The starting design was a 73-residue helical minibinder directed at a helix-turn-helix transcriptional regulator from Hyphomicrobiales.

Target sequence: MPELEISLARKQGNLPDSCGLGSAFAVIGGKWKALLLWQIHQAQPCRFGELKRLVPEISEKMLIQHLREMEADGVIHREVFHQVPPRVEYSVTETGADLDYALAPLAEWGKKHQARTEKDKGERKHGDGHSVLAD

Starting design: SELIRKIVDEFDEMMAIVLELKELSLERVERKLKRKGASQEEIEAVKEEVRRIMKELYEELEKGRAAFLEANQ

This is the structural model for those sequences.
């Protein structure tokens, strides 16, 4: 595939839904799903409460919704143990692991970008408000 | 059937999540009240109320699950 065809699509600035980036962001786009995928992959098998503790900023409602969507998209697996009391565990699928690995270079870029912006600004800032817990 | 199994899975997932929410709520209540200087007696009273509410939710789900299974035998 010639790079020219890809470059021309980018120059239009309006890629269609069949673009690989569009498909990828349909699955992991938004504030939380990429982080959740990474956390599940690292900690699996994990329970709902463990995920909430790992990502405390997400609301319980949003966490429930995202887990359902990620299961529907085939990137996580939900295992229901029909015991008393019942137990639910989350893990990544093979597709989810592939996606998480594909995100690693982007995450590395983001860390470097954040370090650059924090170096430029953070030397003049004080670190007040360390723990703004729910009150 | 497959539909019946899916609904039972939903009940069991919600019941498991209620137990996880109970533990999260107990942790949050304790941290918040300790920061505000509440006595241990006050903290335990609020925690017992959380336990009671969560137990009621769990039991209502359990009853709903049982009623669903009975109705769909």
């Amino acid at each position: 595939m010639p790079e020219l065809e890809i470059s021309l699509a980018r120059k239009q600035g309006n890629l269609p839904d069949s673009c690989g980036l569009g498909s990828a962001f349909a699955v992991i786009g938004g504030k939380w799903k990429a982080l959740l995928l990474w956390q599940i992959h690292q900690a699996q098998p994990c329970r709902f409460g463990e995920l909430k503790r790992l990502v405390p900023e997400i609301s319980e409602k949003m966490l429930i919704q995202h887990l359902r969507e990620m299961e529907a998209d085939g990137v996580i697996h939900r295992e229901v143990f029909h015991q008393v009391p019942p137990r639910v565990e989350y893990s990544v699928t093979e597709t989810g692991a592939d996606l998480d690995y594909a995100l690693a270079p982007l995450a590395e870029w983001g860390k470097k970008h954040q370090a650059r912006t924090e170096k430029d600004k953070g030397e003049r800032k004080h670190g007040d408000g360390h723990s703004v817990l729910a009150d | 059937s497959e539909l019946i199994r899916k609904i039972v899975d939903e009940f069991d997932e919600m019941m498991a999540i209620v137990l996880e929410l109970k533990e999260l709520s107990l942790e949050r209540v304790e941290r918040k009240l300790k920061r505000k200087g509440a006595s241990q007696e006050e903290i335990e009273a609020v925690k017992e109320e959380v336990r009671r509410i969560m137990k009621e939710l769990y039991e209502e789900l359990e009853k709903g699950r049982a009623a669903f299974l009975e109705a769909n035998q």

The binder's first helix made nearly the whole interface. Its early turns lay against the target's strands (Arg78, Val88, Tyr90) and the loop carrying His82, Pro85 and Pro86. Its middle crossed target Phe48, and its later turns reached target Lys52, Arg53 and Glu60. The second helix added only Tyr58, which rested on target Pro86.

All structures and effects on binding here are a prediction model's presumably sensible guesses, and none was measured. Each mutant was built on and compared with the baseline, the best design up to that point.

## Mutant 1: M14K

Binder Met14, which only grazed target Arg68, became lysine. Predicted binding was far weaker, and the mutant could not be placed on the target with confidence. A positive charge beside Arg68 was probably repelled, so even a lightly engaged position may limit the choice of side chain.

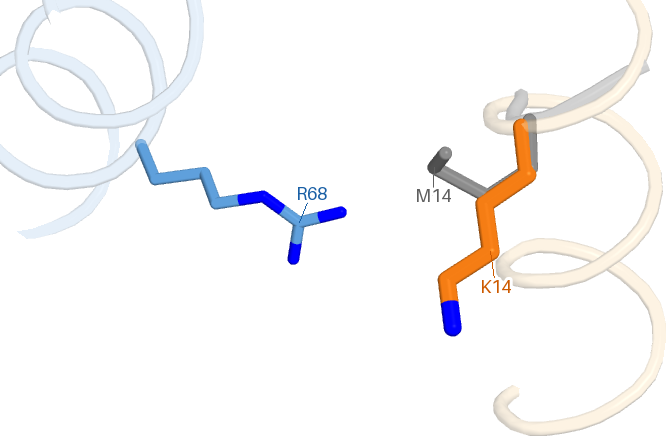
M14K overlaid on the earlier pose, with the old side chain gray, the new one orange and target Arg68 blue. In every panel, a dashed line is a polar contact in that particular model; the text counts only contacts that most of the models share.

## Mutant 2: A16G and K32R

Binder Ala16 sat against target Arg87 and Val88, while Lys32, further along the first helix, had no stable partner. The pair ranked far worse and gave no reliable pose. Glycine removes a packing methyl group and destabilizes helices, making A16G the likelier cause, though it was not tested alone.

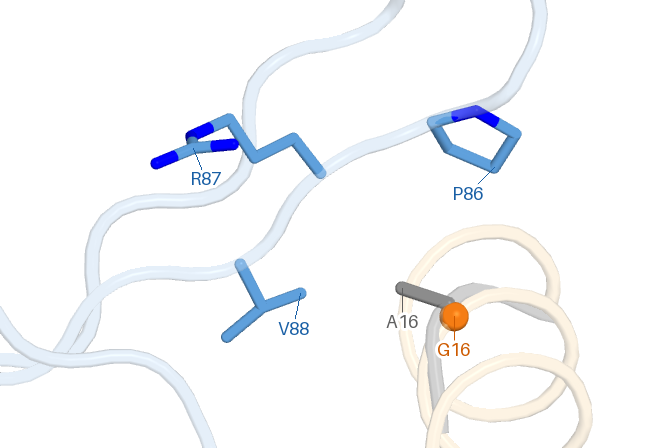
A16G overlaid on the earlier pose, beside target Pro86, Arg87 and Val88.

## Mutant 3: D9L and E13D

Binder Asp9 hydrogen-bonded to target His82. Binder Glu13 formed salt bridges with target Arg68 and Arg78 and a hydrogen bond with Tyr90. Changing both was predicted to weaken binding greatly, and the binding mode became uncertain. Leucine's side chain cannot hydrogen-bond, and aspartate may be too short to reach the glutamate's partners.

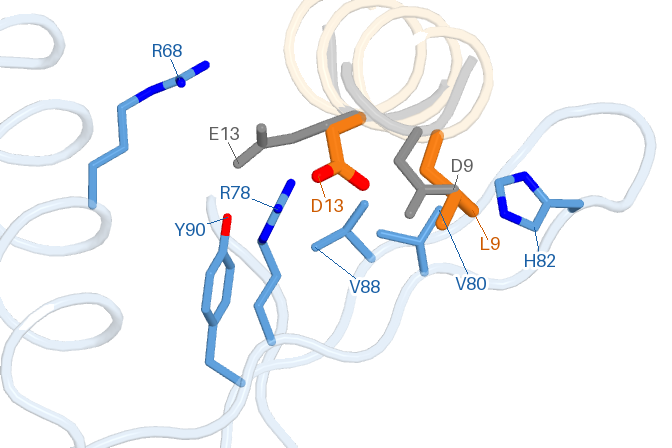
D9L and E13D overlaid on the earlier pose, near target Arg68, Arg78, His82 and Tyr90.

## Mutant 4: E13V and L24V

Valine replaced both binder Glu13, which lay on target Arg78 and Val88 besides making its polar bonds, and binder Leu24, which touched target Lys52 and Arg53. Predicted binding was far stronger, and this mutant became the baseline.

Val13 kept the packing against target Arg78 and Val88 without the polar bonds, and Val24 met target Gly49 and Arg53. A compact nonpolar group may suit the strand surface better than a charge that must shed water, although this pair could not apportion the gain.

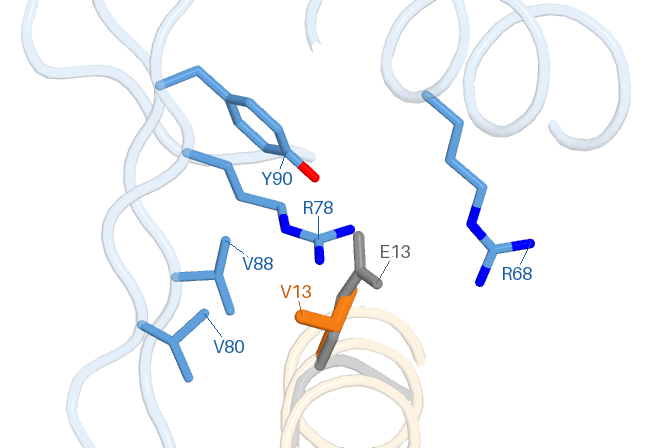
E13V among target Arg68, Arg78, Val80, Val88 and Tyr90.

## Mutant 5: V13D and V24L

Binder Val13, on target Arg78 and Val88, became aspartate, and Val24, on target Gly49 and Arg53, returned to leucine. The mutant ranked far worse, with no dependable pose. It differed from the starting design only by Asp13, which suggests that a short, charged side chain sits poorly beside target Val88.

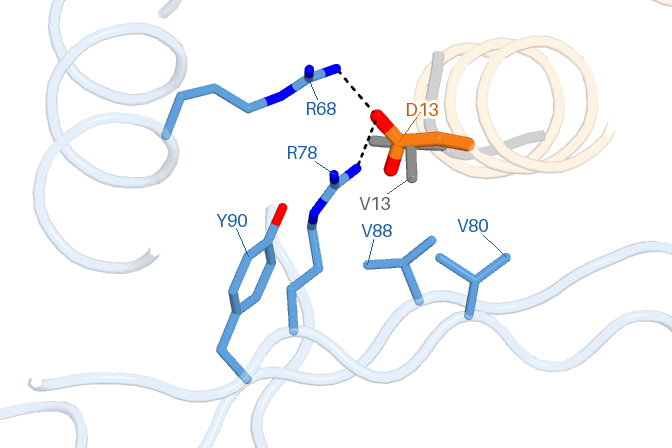
V13D with target Arg68, Arg78, Val80, Val88 and Tyr90.

## Mutant 6: D12F and A16V

Binder Asp12 hydrogen-bonded to target His82 and touched Pro86, while binder Ala16 faced target Arg87 and Val88. Enlarging both was predicted to be very harmful. No convincing complex emerged, perhaps because extra bulk at either site held the helix away from the target.

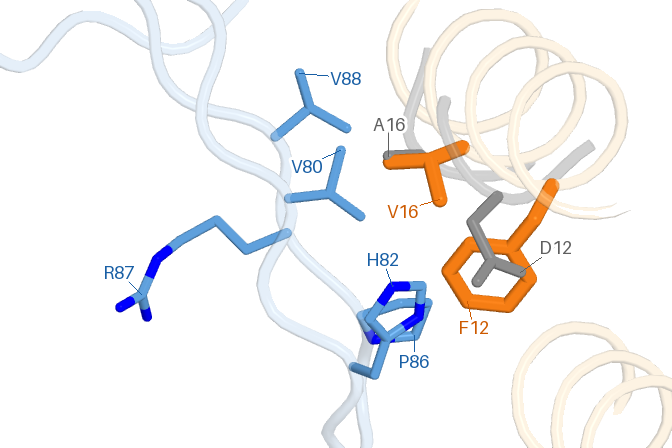
D12F and A16V against target Val80, His82, Pro86, Arg87 and Val88.

## Mutant 7: D12T

Binder Asp12, the neighbor of target His82 and Pro86, was changed alone to threonine. This ranked better and was carried into the baseline.

Thr12 kept a hydrogen bond to target His82 and packed against Val80. Binder Ala16 and Tyr58 picked up contact with target Pro86, while binder Leu19 left target Pro85. Threonine probably suited this mixed surface by offering a hydroxyl and a methyl group on one small side chain.

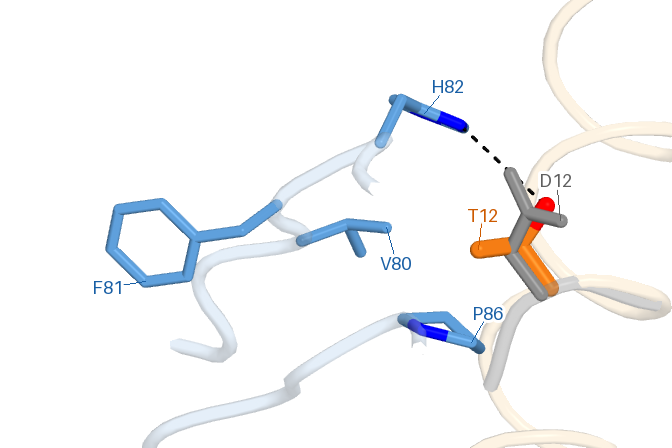
D12T beside target Val80, Phe81, His82 and Pro86.

## Mutant 8: V13G and E27D

Binder Val13 now nestled among target Arg78, Val80 and Val88, and binder Glu27 formed a salt bridge with target Arg53. With both shortened, predicted binding was much weaker and the pose was unresolved. Glycine presumably gave up the packing and loosened the helix, while aspartate may have fallen short of Arg53.

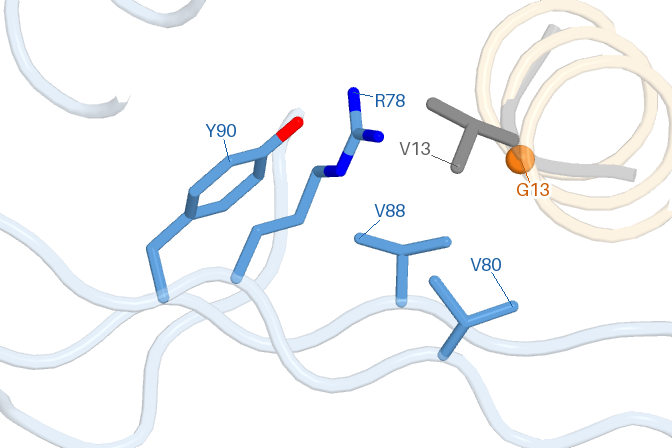
V13G overlaid on the earlier pose, with target Arg78, Val80, Val88 and Tyr90.

## Mutant 9: M15R and I17K

Binder Met15 had contacted target Pro86, and binder Ile17 lay on target Phe48 and Ile64. The two basic replacements ranked far worse, leaving no trustworthy pose. Burying lysine against that hydrophobic patch is a plausible cause, though the arginine may also have been unwelcome on a target face rich in positive charge.

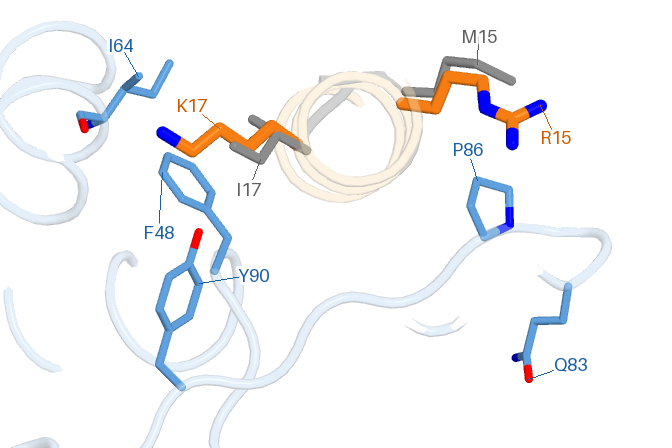
M15R and I17K overlaid on the earlier pose, near target Phe48, Ile64 and Pro86.

## Mutant 10: L21F and Y58W

Larger aromatics replaced binder Leu21, which touched target Phe48 and Glu60, and binder Tyr58, which leaned on target Pro86. Together they were predicted to weaken binding sharply.

Phe21 retained only target Glu60, Trp58 scarcely reached target Pro86, and binder Leu19 returned to target Pro85. Both rings seemed to fit less snugly than the smaller residues they replaced.

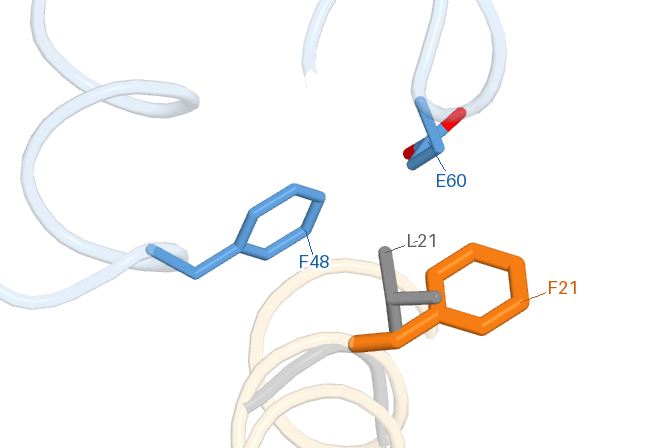
L21F next to target Phe48 and Glu60.

## Mutant 11: D9H and L21R

These mutations altered binder Asp9, hydrogen-bonded to target His82, and binder Leu21, packed against target Phe48 and Glu60. The result ranked far worse, and its placement was uncertain. Arginine could in principle pair with Glu60, but a charge beside Phe48 may have cost more. Losing the acid at position 9 also made the binder more positive.

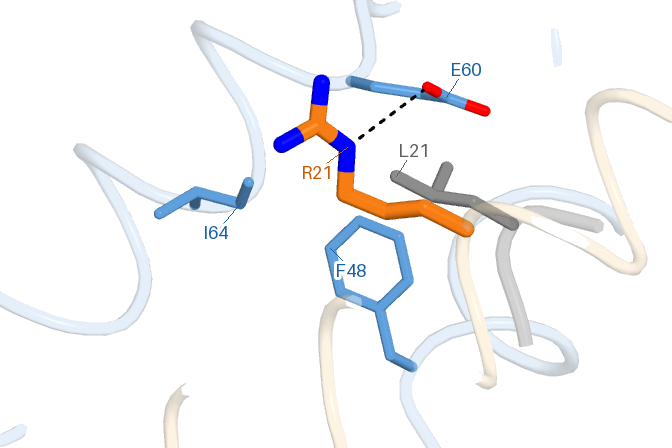
L21R near target Phe48, Glu60 and Ile64.

## Mutant 12: E10D and E27W

Binder Glu10 made salt bridges with target Arg68 and Arg78, as binder Glu27 did with target Arg53. Predicted binding was far weaker after they were replaced.

Asp10 only brushed target Arg78. Trp27 lay against target Arg53, which lost its contact with binder Val24, while binder Leu19 regained target Pro85. The loss of salt bridges at both ends of the interface probably explained the drop, in unknown proportions.

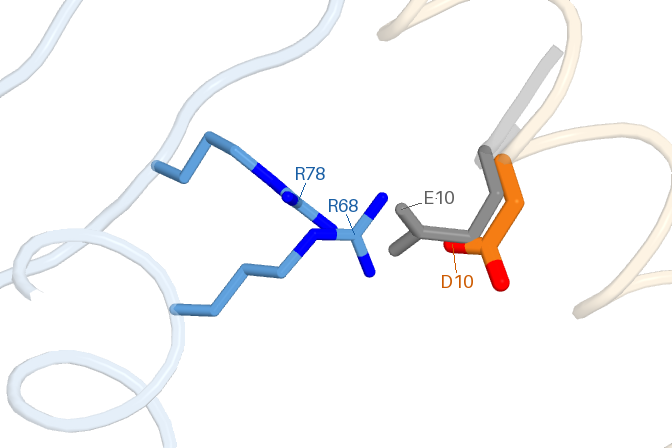
E10D with target Arg68 and Arg78.

## Mutant 13: D9T and I17V

Threonine replaced binder Asp9, the partner of target His82, and valine replaced binder Ile17 on target Phe48 and Ile64. The pair was predicted to be harmless but no real help, so the baseline stood.

Val17 kept both hydrophobic contacts. Thr9 rested on target Val80 and His82, while binder Thr12 shifted from target Val80 to Pro86. Either both mutations were neutral or their effects cancelled.

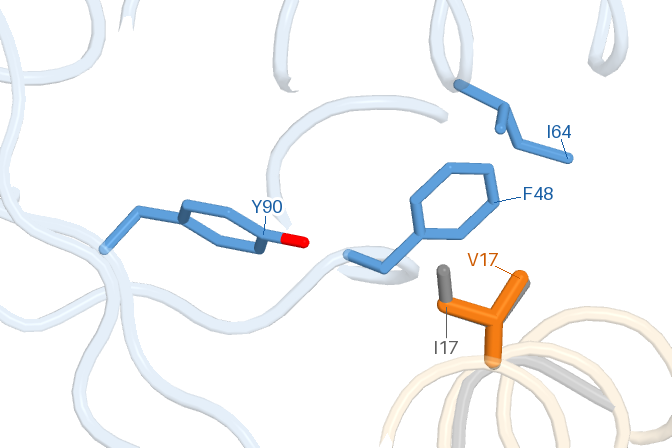
I17V beside target Phe48, Ile64 and Tyr90.

## Mutant 14: R28H

Binder Arg28 formed a salt bridge with target Glu60 but also lay near the like charge of target Lys52. Histidine ranked about the same and was not kept. It made no lasting contact, so an attraction and a repulsion may have disappeared together.

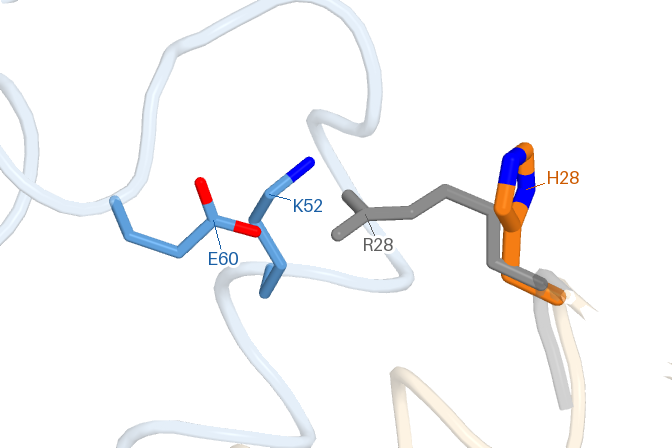
R28H with target Lys52 and Glu60.

## Mutant 15: T12R

Binder Thr12, which touched target Val80 and hydrogen-bonded to His82, became arginine. This single mutation was predicted to be very harmful. Arg12 merely skimmed target Val80, His82 and Pro86, although binder Leu19 recovered target Pro85. The long, charged chain apparently could not reproduce threonine's close fit or its hydrogen bond.

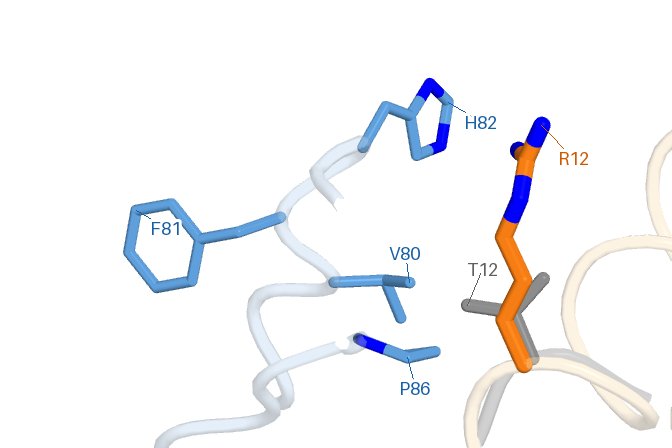
T12R near target Val80, Phe81, His82 and Pro86.

## Mutant 16: V13L and R28K

Binder Val13 contacted target Arg78, Val80 and Val88, and binder Arg28 lay by target Lys52 and Glu60. These conservative mutations ranked worse. Leu13 held target Arg78 and Val88 but missed Val80, and Lys28 found no steady partner. Since histidine had been tolerated at position 28, leucine's shape was the more likely problem.

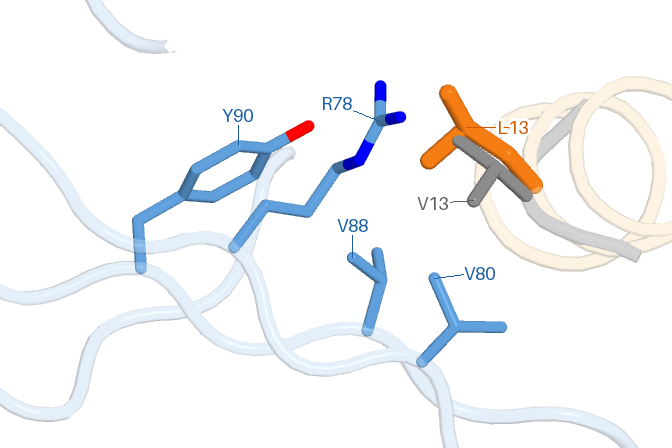
V13L among target Arg78, Val80, Val88 and Tyr90.

## Mutant 17: M14K and A16L

Binder Met14 lightly touched target Ile64 and Arg68, while binder Ala16 was tucked against target Pro86, Arg87 and Val88. Predicted binding was far weaker, and no clear pose was found. M14K alone had done the same on the starting design, so crowding by Leu16 was plausible but could not be established.

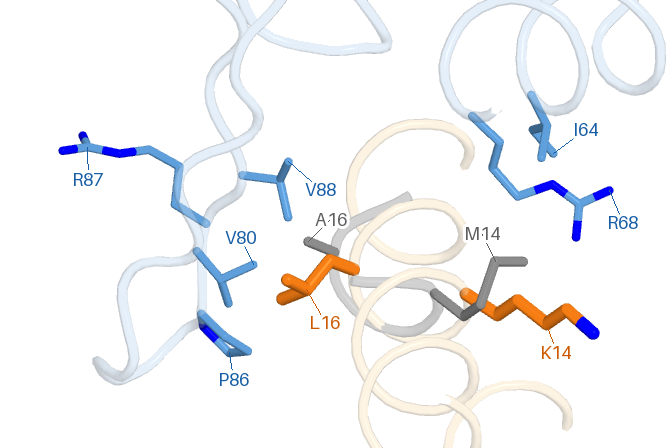
M14K and A16L with target Ile64, Arg68, Pro86, Arg87 and Val88.

## Mutant 18: D9T and L57K

Binder Asp9 hydrogen-bonded to target His82, whereas Leu57, on the binder's second helix, had no regular contact with the target. The two mutations were predicted to strengthen binding, and both joined the baseline.

Thr9 again met target Val80 and His82, and binder Thr12 traded target Val80 for Pro86. Binder Arg28 lost its salt bridge to target Glu60, and Lys57 stayed off the interface. The contacts did not explain the gain, since D9T had packed the same way in mutant 13. I17V may have masked a benefit there, or Lys57 may have helped indirectly here.

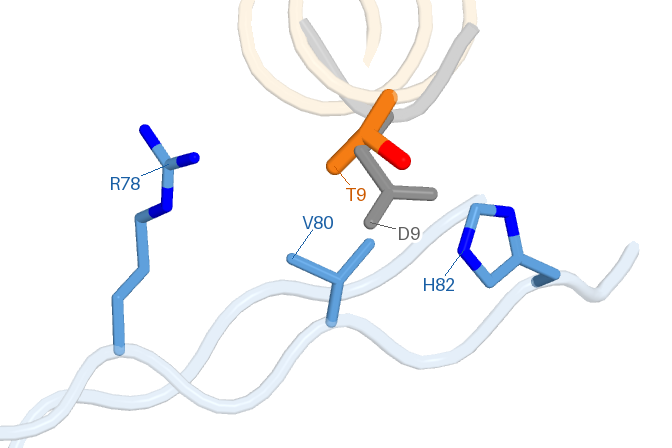
D9T beside target Arg78, Val80 and His82.

## Mutant 19: V13E

Binder Val13, on target Arg78, Val80 and Val88, reverted to the original glutamate. The mutant ranked worse.

Glu13 formed a salt bridge with target Arg78 and a hydrogen bond with Tyr90, and binder Thr9 and Thr12 gained hydrogen bonds to target His82. However, position 13 no longer touched target Val80, and binder Glu10 lost its bridge to Arg78. The two glutamates may have competed for one arginine, and valine's packing seemed worth more than the added polar bonds.

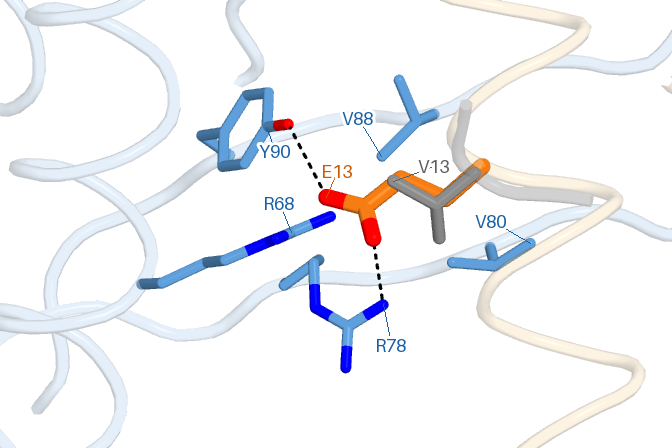
V13E with target Arg68, Arg78, Val80, Val88 and Tyr90.

## The final design and what the target favors

Mutant 18 was the best design overall. It carried D9T, D12T, E13V, L24V and L57K, ranked far better than the start and had a confidently predicted interface.

Final sequence: SELIRKIVTEFTVMMAIVLELKEVSLERVERKLKRKGASQEEIEAVKEEVRRIMKEKYEELEKGRAAFLEANQ

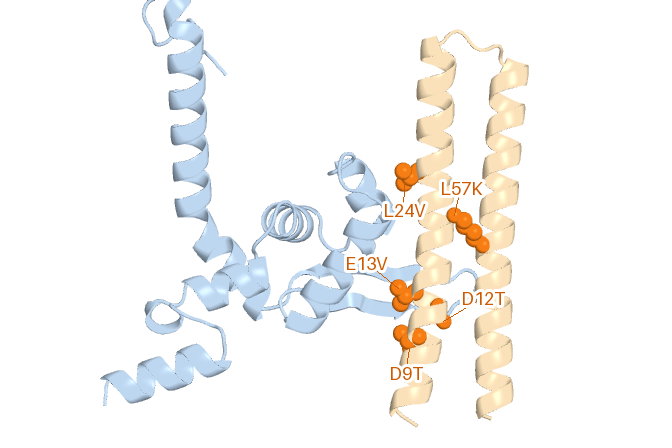
The final complex, with the target pale blue, the binder pale orange and the side chains that differ from the start as orange spheres.

The predictions favored compact side chains where the binder's first helix met the target's strands and loop. The clearest evidence, from single mutations, supported binder Val13 on target Arg78, Val80 and Val88, and binder Thr12 beside target His82. Binder position 16 appeared to need alanine, though it was only ever changed alongside another residue. Binder Thr9 and Val24 fitted well, but neither was tested alone.

Around target Phe48, the preferred designs offered aliphatic residues: isoleucine or valine at binder position 17 and leucine at 21. Binder Glu10 and Glu27 flanked this core, the first pairing with target Arg68 and Arg78 and the second with target Arg53. Binder Glu20, never varied, engaged target Arg47 and the backbone of Gly49. Binder position 28 seemed to matter little.

The predictions disfavored positive charge at binder positions 12 and 14, and acids at 13. Paired mutations also cautioned against positive charge at 15, 17 or 21, glycine in the contact helix, shortened glutamates, and large aromatics in place of side chains that already fitted.